Target, a Thermoactinomycetaceae phage tail assembly chaperone protein (E, or 41 or 14), possibly one domain of it: MANKQRGYVEVTLDRRRRLKFDLNALSELEGALGKPVTQLNDSTVGMQELRAMVWAGLLHEDPGLTLRDTGEIIELERIEAITEKVTEALLAAFPQGEGKNGKGGPTGTGRKPSASPSGRSA

Starting binder, a 125-residue nanobody: DVQLVESGGGLVQPGGSLRLSCAASGRSVSSDVMGWFRQAPGKEREFVVAISSSGNTKDAVSLEGRFTISRDNAKNTVYLQINSLRPEDTAVYYCASTWPLLSLVYHKEHLYQYWGQGTLVTVSS

The two are predicted to dock like this:
Amino acid sequence: MANKQRGYVEVTLDRRRRLKFDLNALSELEGALGKPVTQLNDSTVGMQELRAMVWAGLLHEDPGLTLRDTGEIIELERIEAITEKVTEALLAAFPQGEGKNGKGGPTGTGRKPSASPSGRSA
Amino acid sequence: DVQLVESGGGLVQPGGSLRLSCAASGRSVSSDVMGWFRQAPGKEREFVVAISSSGNTKDAVSLEGRFTISRDNAKNTVYLQINSLRPEDTAVYYCASTWPLLSLVYHKEHLYQYWGQGTLVTVSS
Repeated sequence: MANKQRGYVEVTLDRRRRLKFDLNALSELEGALGKPVTQLNDSTVGMQELRAMVWAGLLHEDPGLTLRDTGEIIELERIEAITEKVTEALLAAFPQGEGKNGKGGPTGTGRKPSASPSGRSA
Repeated sequence: DVQLVESGGGLVQPGGSLRLSCAASGRSVSSDVMGWFRQAPGKEREFVVAISSSGNTKDAVSLEGRFTISRDNAKNTVYLQINSLRPEDTAVYYCASTWPLLSLVYHKEHLYQYWGQGTLVTVSS
């Protein structure tokens, strides 16, 4: 049974969409970036890079989508949330080490409290 | 797979300084974004500071620049320099690493793929 949680990350754009990076998506992304995806670690947000990431992540459900179309559905007031979701999806495409030093991970592994920072400690 | 081991925690007086180390093994982290997070007793874990592979840094504004990250790629190690320590800085400090991460989301802890076990810093009142 295809499970939406098994390789998809939901994001709110013009509607709720699903992001996924398979090899074809990663190949298209690197072509659009003109550089390997591992070089997306600058201290500033690149709008061309963000648009390319969202675009490539949508291709599995919308193969005719263009970069321009993608730019039209990214709302600037949601840019942090969109960046978070597309980054989450991109990272899911890379191997994860279960051998990390384990239980120091954030909020408990495999458990997503869905809630954004609730402000309880803030 | 990466393993991260923090060290350098301990008891310090208010106003003092401390340098934490995070030694990585298993592979090179020279292309990773590296970050420090902390969790005070009874509080949620919070972002402290991160550094890109090119050396650009971002810190939590509320920490007023008292926390400085640096990296030594030849030793596969990152450091956290903590200055002007306050009792509120008492926490377990965690080193974390991830692949590409746009600086806008460096503070999003769930995007970090590898974590250390933490080192305790206690600032006596």

The site combined helices and loops. The binder's CDR3 loop lay against a helical surface bearing the target's nonpolar I79 and L91, threonines T83 and T87, and acidic E80 and E84. Target loops around S43 and G97 supplied further contacts. Residues are numbered sequentially along each chain, not by an antibody scheme. Every structure and binding effect described here was computed, not measured.

## Variant 1: L101->T and V105->A

The L101->T, V105->A variant was predicted to have far lower affinity than the starting design, which remained the running best. Binder L101 had grazed target L40, D42 and T87, while V105 had rested against target T83 and E84. No reliable complex emerged. Both mutations removed nonpolar surface, a plausible cause, but their effects could not be separated.

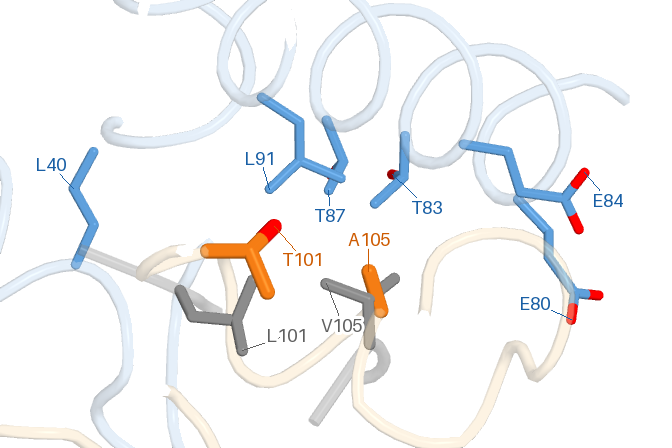
L101->T and V105->A near target L40, E80, T83, E84, T87 and L91, with old side chains gray, new ones orange and target residues blue. Only one of the repeated predictions is pictured each time, with dashes for its possible hydrogen bonds; a bond that most other predictions lack is treated as absent in the text.

## Variant 2: N56->H and E109->R

With N56->H and E109->R in place, predicted binding was about the same as for the running best, and neither was kept. The binder shifted, and H56 lost the asparagine's contact with target S43. Binder position 109 had no lasting contact with either charge.

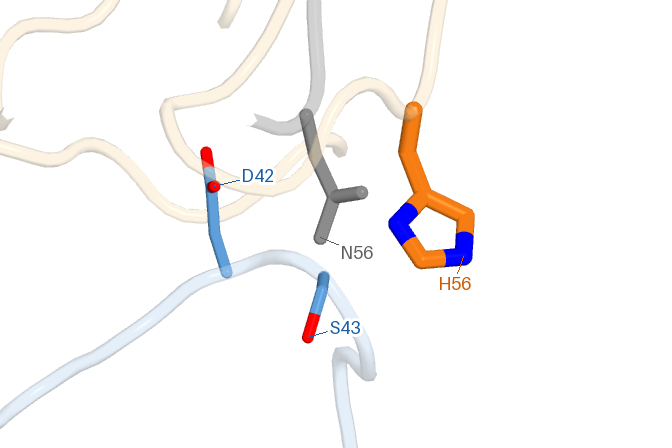
N56->H beside target D42 and S43.

## Variant 3: S53->A and T98->P

In the S53->A, T98->P variant, predicted recognition of the target was poorer, and both were dropped. Binder S53, in CDR2, had only brushed target N41, and T98, in CDR3, target L91. The variant's placement was uncertain. Such light contacts explained little, although proline may have strained the base of CDR3.

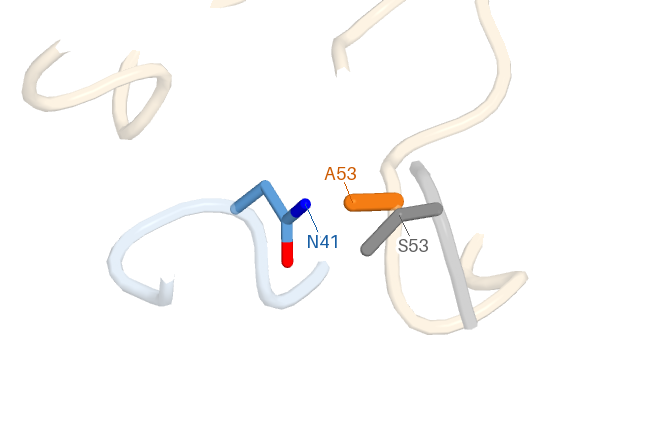
S53->A overlaid on the earlier pose, beside target N41.

## Variant 4: P100->S and Q113->L

Together, P100->S and Q113->L were predicted to improve binding, giving a new running best. As the binder shifted, its position 100 traded light contacts with target T38 and L40 for others with V37, T87, L90 and L91. Binder L113 grazed target L91, as glutamine had, and binder N56 gained a hydrogen bond to target S43. A freer backbone or a more nonpolar neighbor for L91 may have helped, but neither mutation was tested alone.

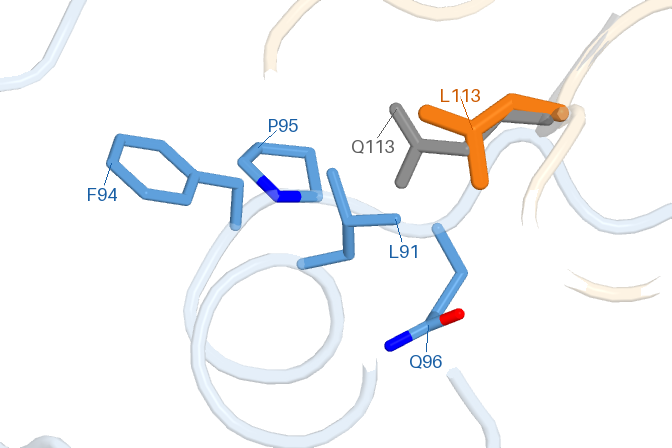
Q113->L near target L91, F94, P95 and Q96.

## Variant 5: L102->R and L111->V

The L102->R, L111->V pair sharply reduced computed affinity and was discarded. Binder L102 had nestled against target V45, M53 and T83, and L111 against target E84, T87, E88 and L91. No dependable pose remained. Arginine probably suited the largely nonpolar patch badly, and valine may have been too short to reach the helix.

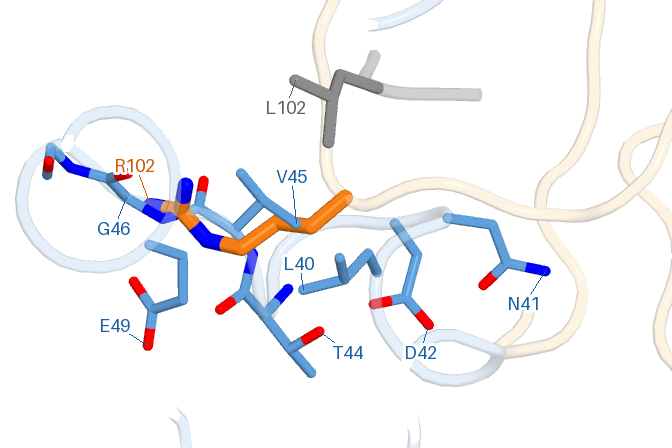
L102->R overlaid on the earlier pose, near target L40, N41, D42, T44, V45, G46, M47 and E49.

## Variant 6: V105->L

With V105->L in place, modelled binding was weaker than for the running best, so valine stayed. Leucine kept target T83 and E84 and reached T87, but the binder moved. Its S31, V33 and S53 let go of target N41, while its L102 gained contact with N41 and its S103 hydrogen-bonded to target D42. The extra bulk apparently cost more elsewhere than it gained.

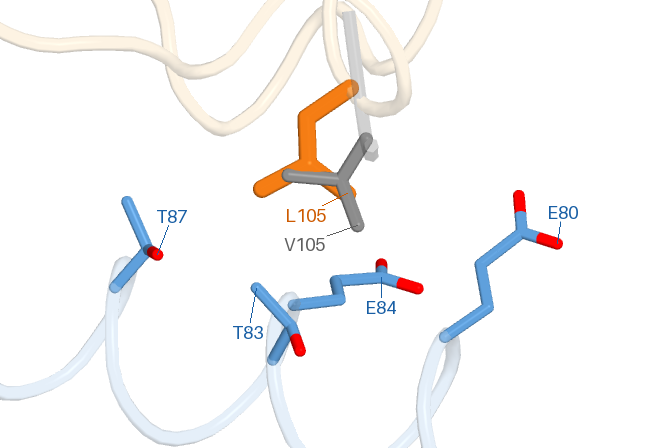
V105->L against target E80, T83, E84 and T87.

## Variant 7: S31->R and K108->P

In the S31->R, K108->P variant, predicted recognition was far poorer, and the running best stood. The backbone of binder S31, in CDR1, had hydrogen-bonded to target N41, and binder K108 had formed salt bridges with target E80 and E84. The complex could not be placed reliably. Losing the positive charge and constraining the backbone were likely costs, though arginine may have contributed.

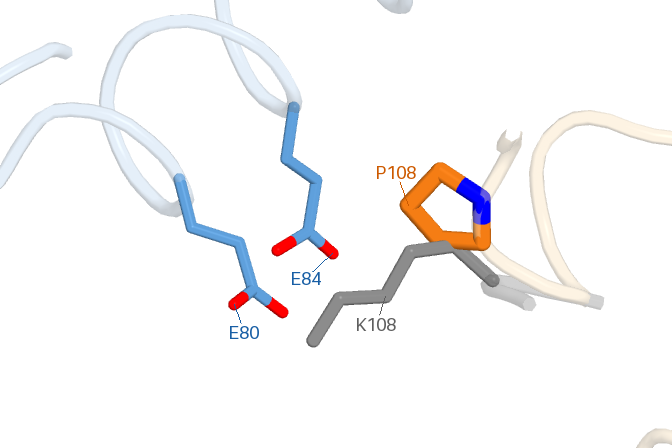
K108->P overlaid on the earlier pose, facing target E80 and E84.

## Variant 8: L111->F and Y114->F

L111->F with Y114->F was predicted to weaken binding greatly and was not retained. Binder L111 had sat against the target helix from E84 to L91, and Y114 against target G97. One mutation added bulk and the other removed a hydroxyl, but with no trustworthy pose, this variant alone could not show which mattered.

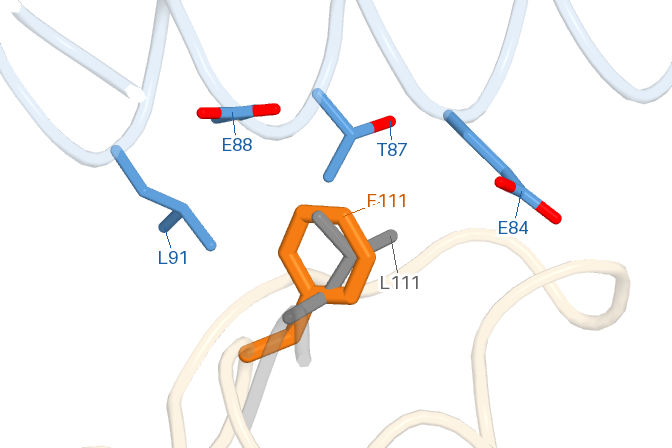
L111->F from the paired variant, near target E84, T87, E88 and L91.

## Variant 9: L111->F

L111->F alone also caused a large fall in predicted affinity and was rejected. Again no convincing pose appeared, so the loss did not require Y114->F. The space among target E84, T87, E88 and L91 seemed to fit a branched leucine better than a flat, rigid ring.

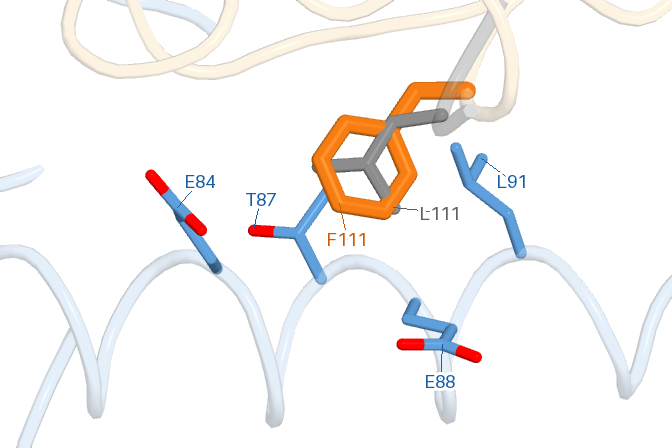
L111->F alone, near target E84, T87, E88 and L91.

## Variant 10: L104->H and H110->N

With L104->H and H110->N in place, computed binding was far weaker than for the running best, and both were abandoned. Binder L104 had pressed against target I79, E80 and T83, while H110 had hydrogen-bonded to target E84. The new geometry was unresolved. Polar histidine may have spoiled the packing at I79, or the shorter asparagine may have missed E84.

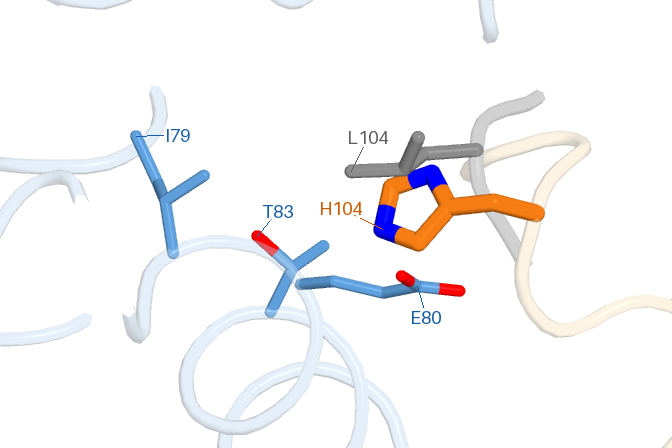
L104->H near target I79, E80 and T83.

## Variant 11: L101->P and E109->D

In the L101->P, E109->D variant, predicted recognition was better, and it became the running best. Where leucine had made only glancing contacts, binder P101 packed against target L40, V45 and M53 and formed a backbone-to-backbone hydrogen bond with D42. The binder shifted, exchanging the hold of its S31, V33 and S53 on target N41 for hydrogen bonds from S52 and N56 to target D42 and from S54 to target S43.

Proline may have fixed the loop in a complementary shape. Binder position 109 still lacked steady contact, but an indirect contribution could not be excluded.

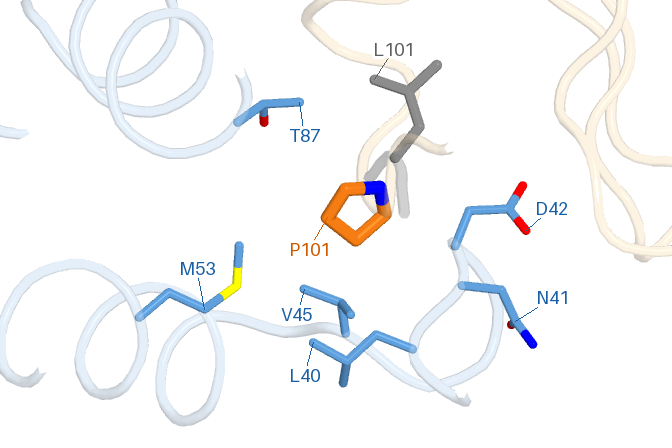
L101->P among target L40, N41, D42, V45, M53 and T87.

## Variant 12: S52->N and N56->T

S52->N with N56->T was predicted to weaken binding and was set aside. Both CDR2 residues lost their hydrogen bonds to target D42, and binder S54 lost its bonds to target D42 and S43. Binder L104 gained target T83, while L113 lost target L91. The replacements were still polar, suggesting that this network depended on side-chain length and shape.

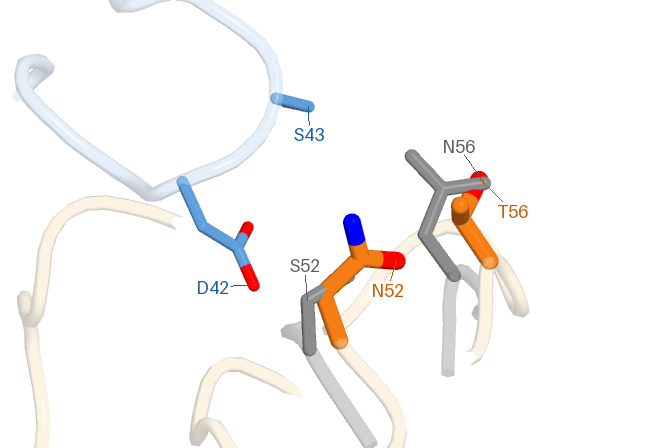
S52->N and N56->T beside target D42 and S43.

## Variant 13: Y106->I

Y106->I lowered modelled affinity severely, so tyrosine stayed. This CDR3 residue had only skimmed target D42, yet the variant had no well-defined pose. The contacts did not explain the loss; perhaps the ring supported the loop's own shape.

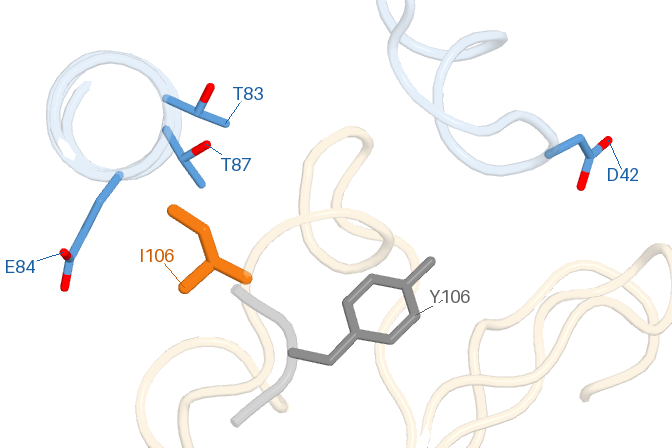
Y106->I near target D42, T83, E84 and T87.

## Variant 14: Y114->I

With Y114->I in place, predicted binding was weaker than for the running best, which was kept. Tyrosine had lain against target G97 and G99, whereas isoleucine merely brushed E98. The binder shifted, losing hydrogen bonds from its S54 to target S43 and its Q117 to target N101. A flat ring probably suited the exposed backbone of this glycine-rich loop better.

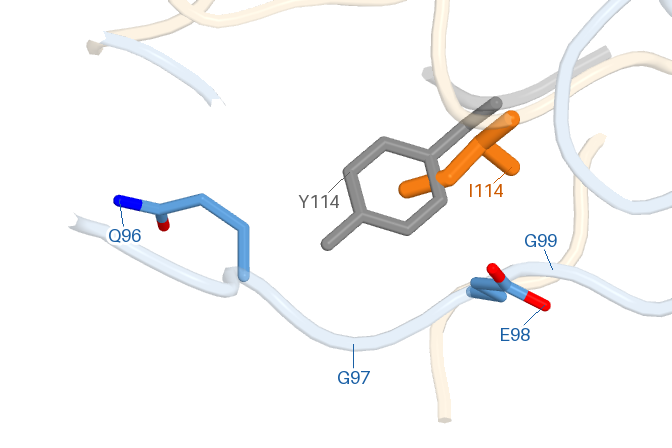
Y114->I along target Q96, G97, E98 and G99.

## Variant 15: L102->F

In the L102->F variant, computed recognition was better, making it the running best. Phenylalanine kept leucine's contacts with target V45 and T83 and added L50 and M53. Binder W99 also gained packing against target V37 and T38, and binder D1 against target K100. The ring likely filled the nonpolar patch more completely, consistent with the poor showing of the variant carrying arginine here.

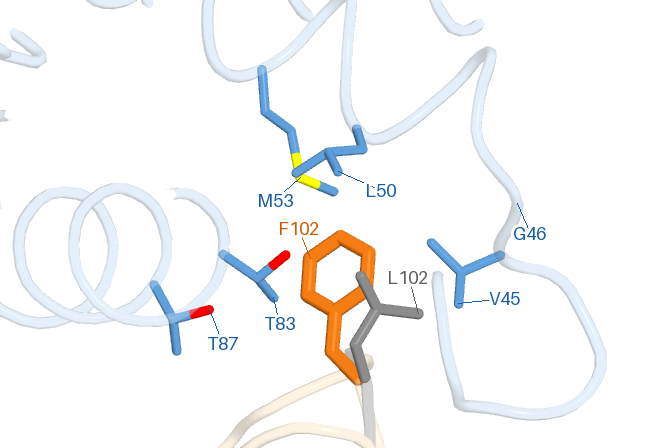
L102->F among target V45, G46, L50, M53, T83 and T87.

## Variant 16: L113->V

L113->V was predicted to leave binding about as it was and was not adopted. Leucine had packed against target L91 and Q96, while valine only grazed L91, so this packing apparently contributed little.

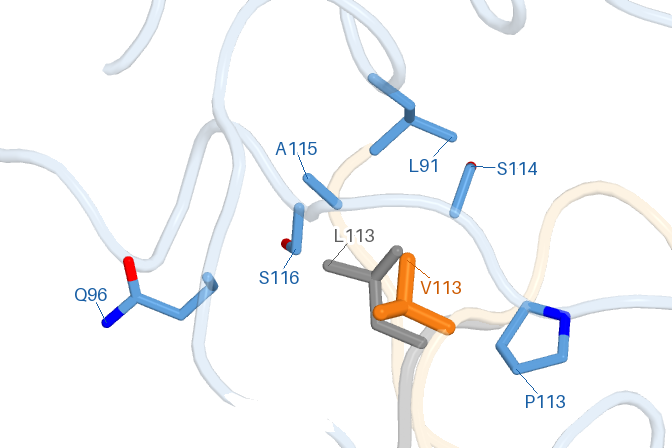
L113->V with target L91, Q96, P113, S114, A115 and S116.

## The overall best and the target's preferences

Variant 15 was the overall best, carrying P100->S, L101->P, L102->F, E109->D and Q113->L. Its predicted binding was far better than the starting design's, and its interface was modelled with confidence.

Final sequence: DVQLVESGGGLVQPGGSLRLSCAASGRSVSSDVMGWFRQAPGKEREFVVAISSSGNTKDAVSLEGRFTISRDNAKNTVYLQINSLRPEDTAVYYCASTWSPFSLVYHKDHLYLYWGQGTLVTVSS

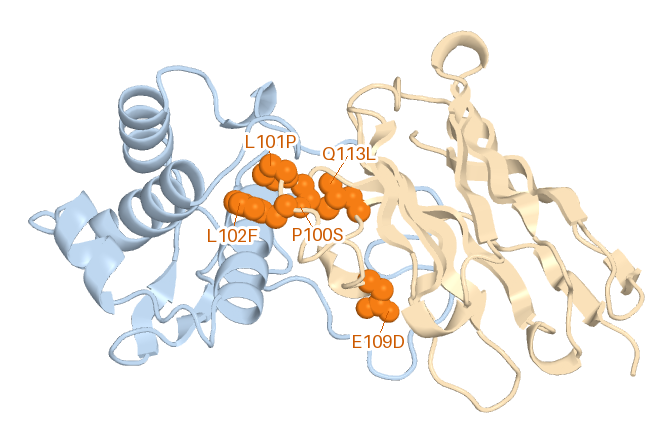
The whole final complex, with the target pale blue, the binder pale orange and side chains that differ from the start as orange spheres.

The predictions favored a closely fitted nonpolar core in CDR3: aromatic F102 against target V45, L50 and M53, P101 against the target's L40 to V45 loop, and W99 against target V37, T38, L90 and L91. Along the target helix, they favored the binder's aliphatic L104, V105 and L111, with positive K108 and hydrogen-bonding H107 and H110 meeting target E80 and E84. Around this core, they favored small polar binder residues S52, S54 and N56 at target D42 and S43, and tyrosine at binder positions 106 and 114.

Binder positions 109 and 113 appeared tolerant. The predictions argued against leucine at 105, phenylalanine at 111 and isoleucine at 106 or 114. Less certainly, because the mutations came in pairs, they also argued against charged or polar residues at 102 and 104, proline at 98 or 108, and reshaping the CDR2 hydrogen-bond network.